The target is the nucleoside diphosphate kinase regulator from Gammaproteobacteria.

Target sequence: MNLEPEIFICETDYDQLNSFLSRQASNQDIHLLMAELDRAEIIPTNEMPDNVVRMYSEVTFTVSTTGKTFSAQLVYPNEVSSRDTISILSPVGSALLGLSVGQSIEWPLSIDRRTLVKIENVNNSHIDK

Starting nanobody, numbered sequentially rather than by an antibody scheme: QVQLVESGGGLVQAGGSLRLSCAASGFTGDIVRVHWYRQAPGKEREWVAAIITIFDVKHYADSVKGRFTISRDNAKNTVYLQMNSLKPEDTAVYYCNVRVALDNGGTEDYWGQGTQVTVSS

This is the structural model for those sequences.
């Protein structure tokens, strides 16, 4: 049995993500994000811990196979830019939402090779409550 | 020392296609992302496309979405920008920018010198 990590989504993000999804054309690939929203525990925004990935979080990752880090901001698709961003609709973006510092996701490098991507830091200080 | 070489530019008729290459050599770290930019005469440099390499996350500016495709050749340390359905408005010098992750947890950015794309009507 494969266990998925617990995820928490604040009410603000949940409402905004559902509004965003309701506006997507039928040919958009939204299934991964919808699945994440369906399994999430929804909590009040003012109770959201500072170490949980939210929309607009700046997230720092470590890739276990190389020990290297990089950072990106989680955004809506129309906000991708010259900044290092990850769209919420991308497979990795959908997988990150609601995870906490210290949690890891398994990521395929190839058909036969996988790595762990660990969340080292989440910076939410720029996000208004 | 890192060297970036863009190639594949040239003159093409509107509606045509070109493939730009950004070949990276001389690096000891991991490439974590590549951006393509362009700059037309008298205009500010604009972002065109990006790839975040480990996740294969690809992003495009609205002006090129559906026409341009970014890709990577895993065997050659080369990133490509396939440009289809070219318009005169796509005329610009195209630059790649590569970010390399260092062993100490930091990053460094490198720029190529640019390749000219000219689209005639």
């Amino acid at each position: 049995m494969n266990l998925e990590p617990e995820i928490f989504i604040c009410e603000t993000d949940y409402d905004q993500l559902n509004s965003f999804l309701s506006r997507q054309a039928s040919n958009q690939d939204i299934h991964l994000l919808m699945a994440e929203l369906d399994r999430a525990e929804i909590i009040p925004t003012n109770e959201m811990p500072d170490n949980v990935v939210r929309m607009y979080s700046e997230v720092t990752f470590t890739v276990s196979t190389t020990g290297k880090t990089f950072s990106a901001q989680l955004v809506y698709p129309n906000e991708v830019s010259s900044r290092d961003t990850i769209s919420i609709l991308s497979p990795v973006g959908s997988a990150l939402l609601g995870l906490s510092v210290g949690q890891s996701i398994e990521w395929p490098l190839s058909i036969d090779r996988r790595t762990l991507v660990k969340i080292e830091n989440v910076n939410n200080s720029h996000i208004d409550k | 020392q890192v060297q970036l070489v863009e190639s594949g530019g040239g003159l093409v008729q509107a509606g045509g296609s070109l493939r730009l290459s950004c070949a990276a050599s001389g690096f000891t770290g991991d490439i974590v992302r590549v951006h393509w930019y362009r700059q037309a005469p008298g205009k500010e440099r604009e972002w065109v496309a990006a790839i975040i390499t480990i996740f294969d996350v690809k992003h495009y500016a609205d002006s090129v979405k559906g026409r341009f495709t970014i890709s990577r050749d895993n065997a050659k340390n080369t990133v490509y920008l396939q440009m289809n359905s070219l318009k005169p408005e796509d005329t610009a010098v195209y630059y790649c920018n590569v970010r390399v992750a260092l062993d100490n947890g930091g990053t460094e950015d490198y720029w190529g010198q640019g390749t000219q794309v000219t689209v005639s009507s």

Every structure and every effect on binding described here is computed, not measured.

## Candidate 1: I54S and V57R

Mutating the nanobody's CDR2 with I54S and V57R sharply decreases predicted affinity. In the starting design, I54 rests against the target's V63 and F70, while V57 only grazes target S90 and V92. The model cannot place the mutant reliably, so its contacts are unknown. Serine probably gives up hydrophobic contact, and arginine may be too bulky and charged for its spot.

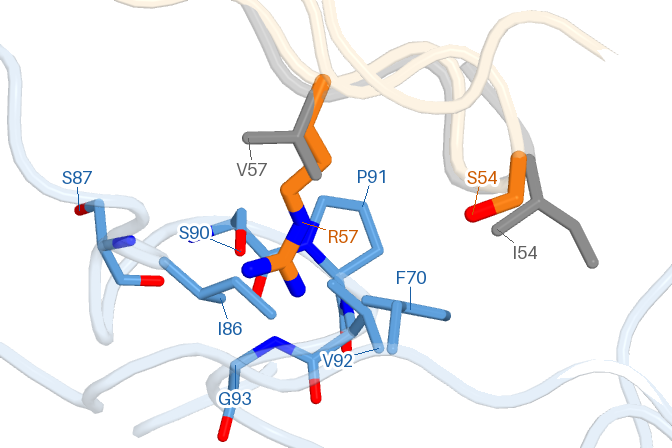
I54S and V57R, overlaid on the earlier complex near target F70, S90 and V92, with old side chains gray, new ones orange and target residues blue. Each close-up shows one of several predicted models, with close polar atoms joined by dashes; a bond that most other predictions lack is treated as absent in the text.

## Candidate 2: V57I and D103Y

With V57I and D103Y, computed binding falls far below the starting design's, and no dependable complex emerges. V57I adds just one carbon in CDR2, whereas D103Y removes a CDR3 salt bridge to the target's K68. The lost charge is the more obvious suspect, though the mutations are not tested separately.

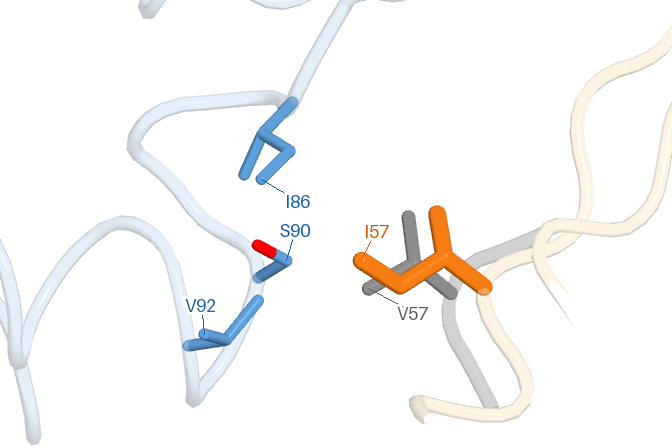
V57I beside target I86, S90 and V92.

## Candidate 3: D30Y and D103Q

The pair D30Y and D103Q makes the nanobody much less likely to bind, by the model. D30, in CDR1, sits at the fringe of target T66 and K68, and D103 pairs with that same lysine. The mutant's position is uncertain, but removing both negative charges plausibly weakens the attraction to K68.

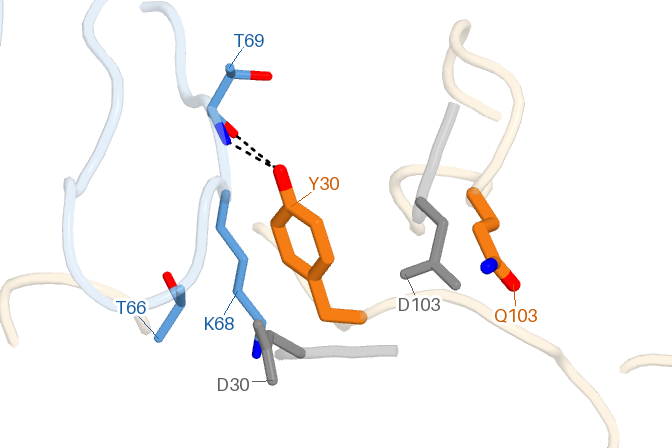
D30Y and D103Q near target T66, K68 and T69.

## Candidate 4: R33F, I52L and N104G

Predicted affinity increases greatly with R33F, I52L and N104G. In CDR1, R33 forms a salt bridge with the target's D84. F33 gives that up but still lies against D84, and it also reaches target A72. In CDR2, I52 only skims the surface, while L52, which branches farther from the backbone, settles against target F70 and I86. CDR3 position 104 makes no lasting contact before or after.

Elsewhere, the nanobody's D30, V57 and R99 now lean on target K68, S90 and D84, respectively. Closer nonpolar packing may explain the gain, although no single mutation can take the credit. All three are carried forward in the best design so far.

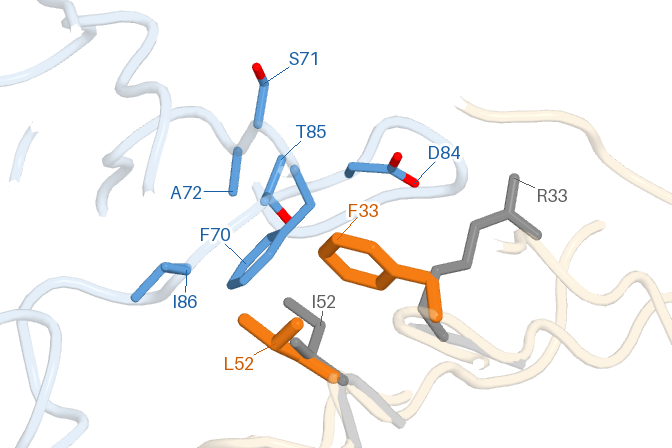
R33F and I52L with target F70, A72, D84 and I86.

## Candidate 5: F33Y, L52M and D103L

Adding F33Y, L52M and D103L sends computed binding steeply down, leaving no trustworthy complex. Tyrosine adds a hydroxyl to the ring that meets target A72 and D84, and methionine puts a more flexible chain where leucine meets target F70 and I86. Leucine at 103 cannot form the salt bridge to target K68. Any of these could contribute.

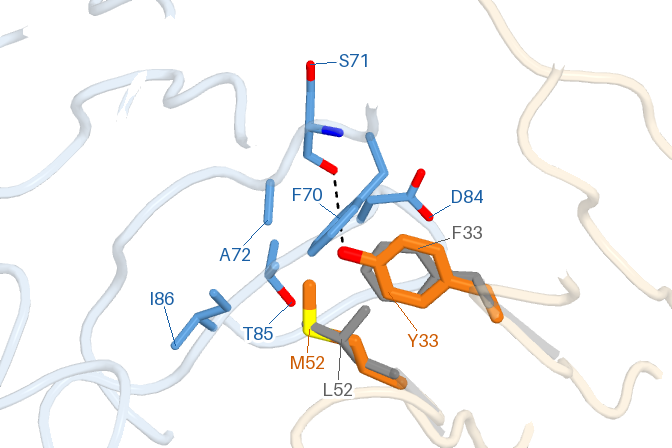
F33Y and L52M near target F70, A72, D84 and I86.

## Candidate 6: A101V and L102Y

The CDR3 mutations A101V and L102Y decrease predicted affinity. A101 sits against the target's K68, but the larger valine contacts T69 and F70 instead. L102 brushes K68, while tyrosine finds no stable partner, and the nanobody's R99 stops packing against target D84. The added bulk seems to shift the loop's contacts without improving its fit.

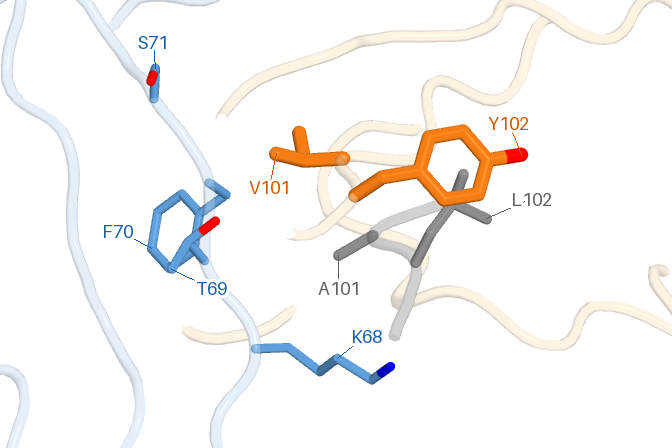
A101V and L102Y along target K68, T69 and F70.

## Candidate 7: F33V, I54Y and G105Y

By the model, F33V, I54Y and G105Y leave the nanobody far less likely to bind. Valine shortens the side chain that reaches target A72 and D84. Tyrosine may crowd the spot I54 fills among target V63, F70 and L109, and another tyrosine replaces a flexible CDR3 glycine beside target T69. Without a reliable complex, these explanations remain guesses.

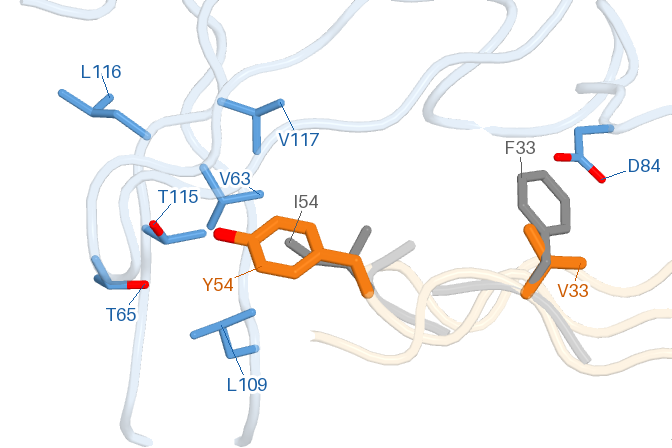
I54Y and F33V, overlaid on the earlier complex near target V63, D84 and L109.

## Candidate 8: D30S, L52V and V57P

Computed binding drops heavily with D30S, L52V and V57P, and the model settles on no clear arrangement. Serine removes a negative charge next to target K68, and valine may be too short to reach target F70 and I86 as leucine does. Proline, replacing the valine against target S90, could also distort the CDR2 backbone.

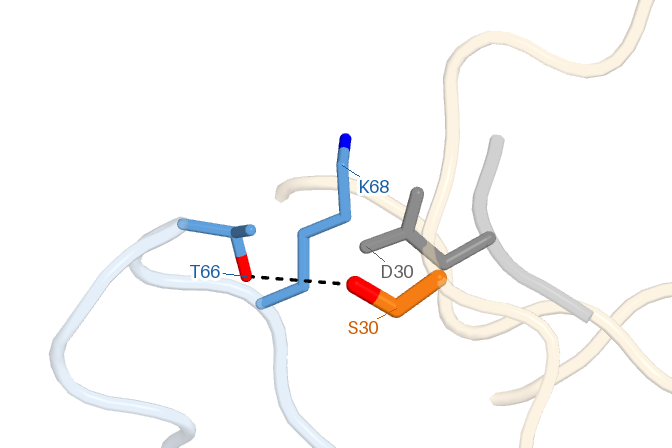
D30S next to target T66 and K68.

## Candidate 9: T53I and D109S

T53I in CDR2 and D109S in CDR3 increase predicted affinity. Neither position holds a steady contact with the target, before or after. The nanobody's R99 gains a hydrogen bond to the backbone of target S82, so the effect may be indirect, but the contacts do not show how it arises. Both mutations join the best design so far.

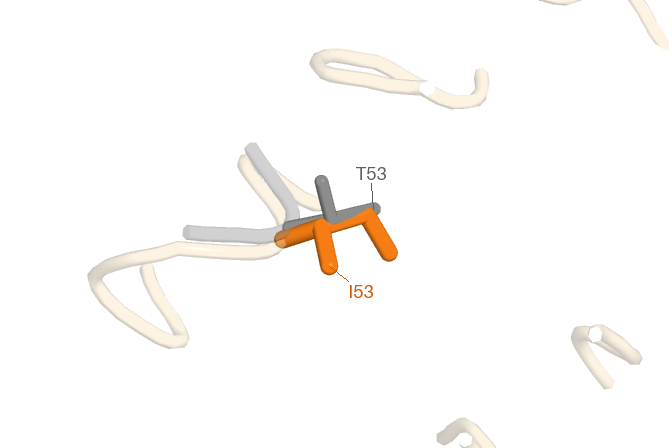
T53I, with no target residue close enough to draw.

## Candidate 10: F33R and G106L

Combining F33R with G106L causes a large decrease in predicted affinity, with no convincing complex. F33R restores the original arginine at the expense of the ring against target A72 and D84. G106L adds bulk to a CDR3 position that lightly touches target T69. Since the starting design docks with R33, arginine alone may not explain the drop.

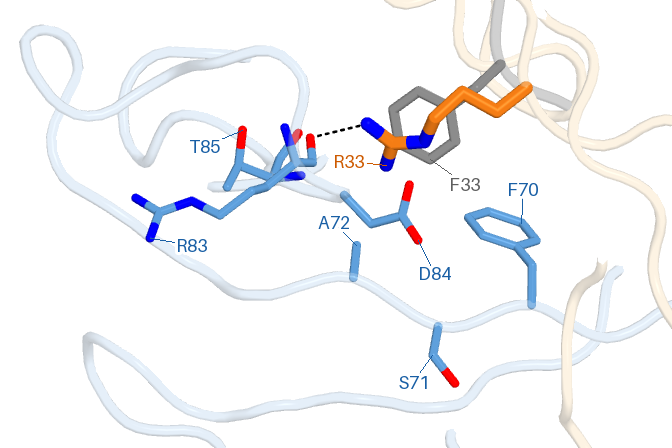
F33R near target A72 and D84.

## Candidate 11: D30I, L102F and D103P

With D30I, L102F and D103P, computed binding goes down. In the best design so far, D30 hydrogen bonds to target T66 and lies against both T66 and K68, whereas isoleucine keeps only the K68 contact. P103 also touches K68 but cannot form the salt bridge, and F102 merely grazes that lysine.

The nanobody's I54 gains a backbone hydrogen bond to target W107, while its T107 loses contact with target F70. Nonpolar contact around K68 appears to be an incomplete substitute for the acidic side chains.

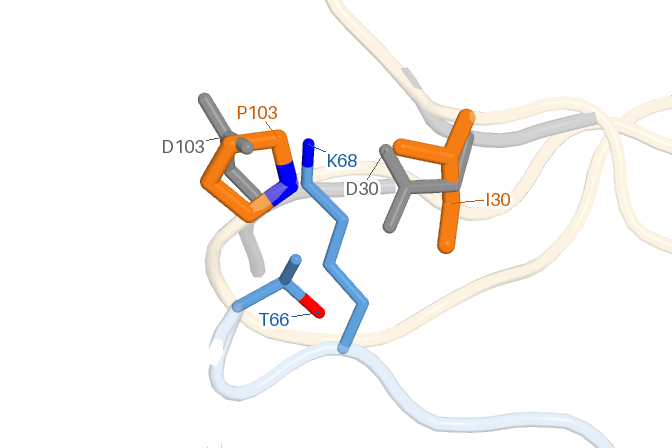
D30I and D103P beside target T66 and K68.

## Candidate 12: T28I and A101P

Predicted affinity is essentially unchanged by T28I and A101P. In CDR1, position 28 loses a faint contact with target K68, and proline at 101 only skims K68 and T69 where alanine sits firmly against K68. The nanobody's D30 also loses its hold on target T66 and K68, as does its T107 on target F70. The contacts do not explain why these losses cost so little. Neither mutation is kept.

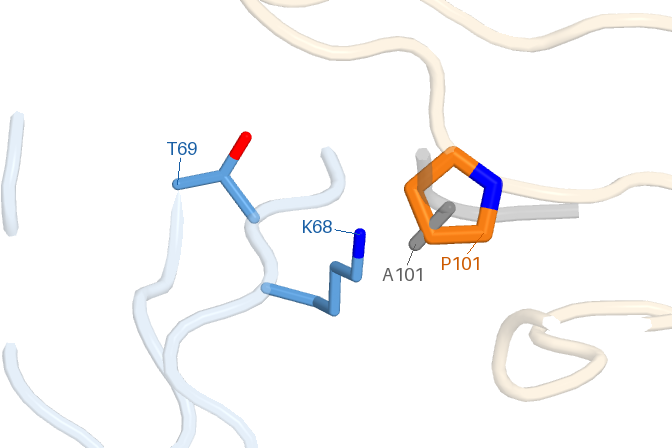
A101P near target K68 and T69.

## Candidate 13: D30E, L52F and F55L

The nanobody becomes much less likely to bind, by the model, with D30E, L52F and F55L. In CDR2, F55 nestles among the target's F70, V92, I105, W107 and V117, a hydrophobic pocket that leucine may underfill. Phenylalanine at 52 may crowd target F70 and I86, and glutamate lengthens the side chain that bonds to target T66. The mutant's placement is too uncertain to check these ideas.

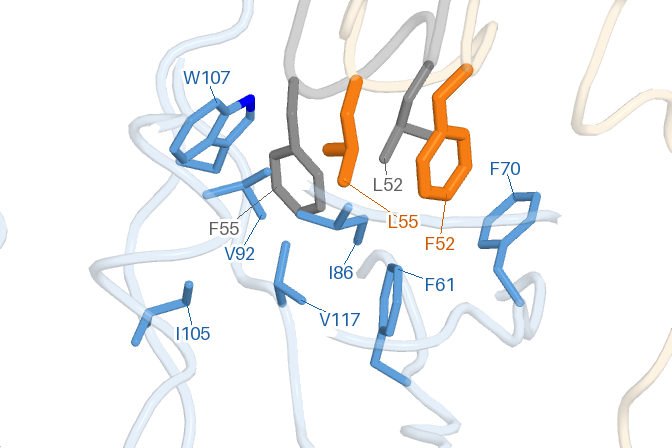
F55L and L52F among target F70, I86, V92, I105, W107 and V117.

## Candidate 14: F33R, I54V and T107N

F33R, I54V and T107N together bring computed binding far down, again without a reliable complex. Besides losing the ring at 33, the nanobody has a shorter side chain facing target V63, F70 and L109. In CDR3, the more polar asparagine replaces a threonine that rests on target F70. Each change plausibly weakens nonpolar packing.

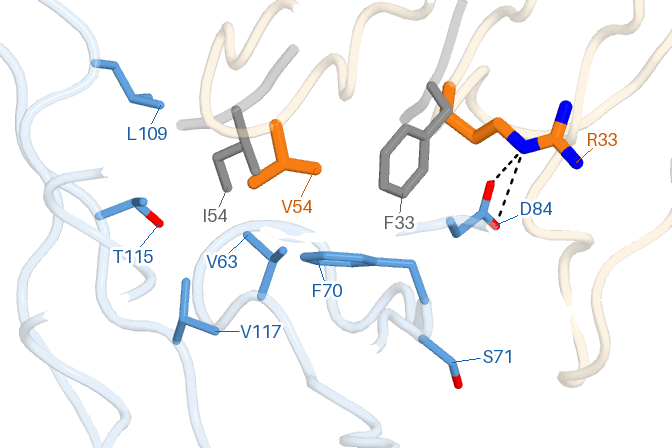
I54V and F33R near target V63, F70, D84 and L109.

## Candidate 15: H35K, L52I and F55T

Predicted affinity plunges with H35K, L52I and F55T, and the binding arrangement is unresolved. H35, in CDR1, rests on target S82 and hydrogen bonds to D84, a geometry that flexible lysine may not reproduce. L52I restores the isoleucine that made only light contact at the start. Small, polar threonine probably leaves much of the F55 pocket empty.

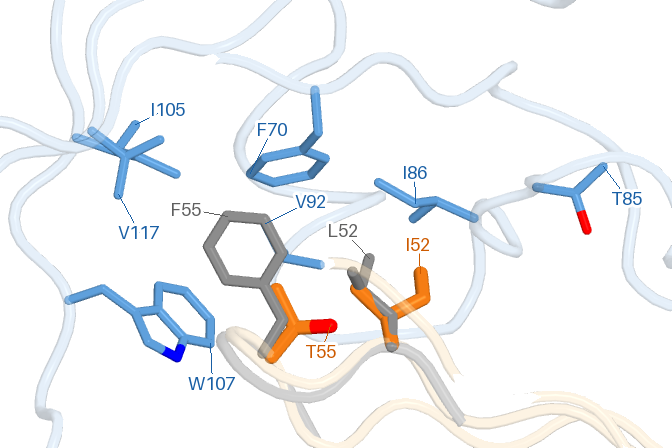
F55T and L52I, overlaid on the earlier complex near target F70, I86, V92 and W107.

## Candidate 16: G29F and L52G

Under G29F and L52G, computed binding goes down sharply. G29 in CDR1 brushes target K68, but phenylalanine there finds no steady contact. Glycine at 52 loses leucine's contacts with target F70 and I86. The nanobody's F55 picks up I86, yet its I54 loses target L109 and its T107 loses target F70. This suggests that L52 helps seat the surrounding hydrophobic cluster, though G29F may share the blame.

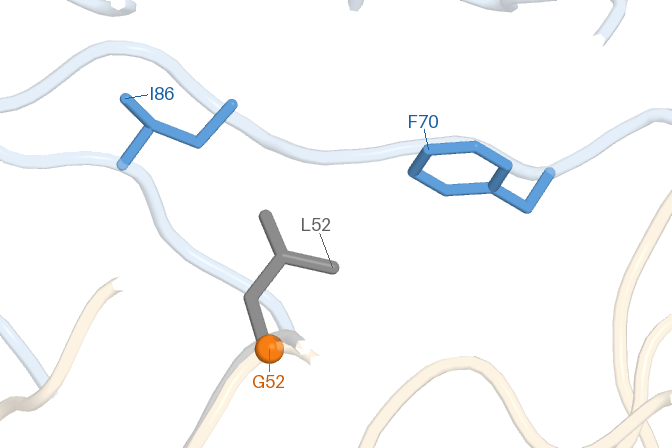
L52G beside target F70 and I86.

## Candidate 17: H35Q, H59I and G105S

H35Q, H59I and G105S greatly decrease predicted affinity, and the model finds no dependable fit. H59, in CDR2, lies against target V80, I86 and S87 and hydrogen bonds to the backbone of T85 and S87. An isoleucine side chain cannot make those bonds. Glutamine may disturb the H35 contacts with target S82 and D84, and serine may restrict CDR3 near target T69.

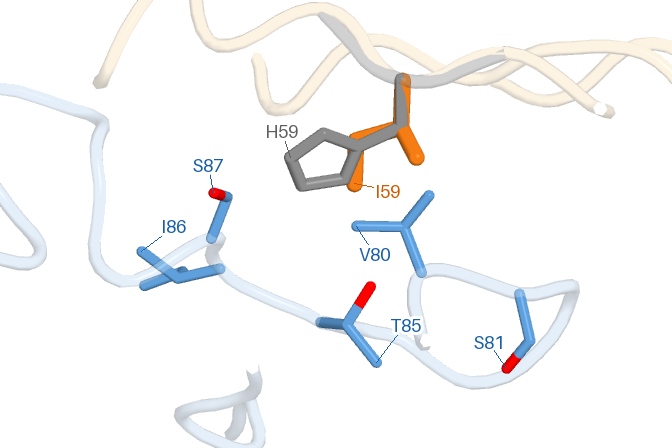
H59I, overlaid on the earlier complex near target V80, T85, I86 and S87.

## What this target wants

The best design overall is candidate 9, which carries R33F, I52L, T53I, N104G and D109S. It is much more likely to bind than the starting nanobody, by the model, though its predicted interface is only moderately confident.

Final sequence: QVQLVESGGGLVQAGGSLRLSCAASGFTGDIVFVHWYRQAPGKEREWVAAILIIFDVKHYADSVKGRFTISRDNAKNTVYLQMNSLKPEDTAVYYCNVRVALDGGGTESYWGQGTQVTVSS

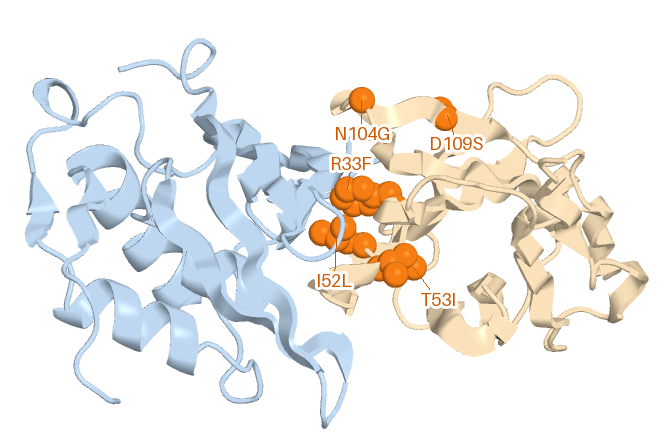
The final complex, with the target pale blue, the nanobody pale orange and side chains that differ from the start shown as orange spheres.

The predictions favor well-fitted hydrophobic side chains around the target's F70. On the nanobody, that means an aromatic F55 in the pocket by target V92 and W107, I54 against target V63 and L109, and L52 against target I86. The nanobody's V32 and T107 also rest on F70.

Along the target's 80–87 stretch, they favor rings and hydrogen-bonding groups. The nanobody's F33, Y37 and W47 supply packing, its H35 and H59 add hydrogen bonds, and its R99 forms a salt bridge with target D84. Near target K68, they favor an acidic residue at nanobody position 103, with support from D30.

The changes to avoid are resizing the CDR2 hydrophobic residues, replacing the two histidines, removing the charge at 103 and enlarging the CDR3 glycines at 105 and 106. Every candidate that does one of these has lower computed binding, but because mutations always come in groups, the case against any single one remains an inference.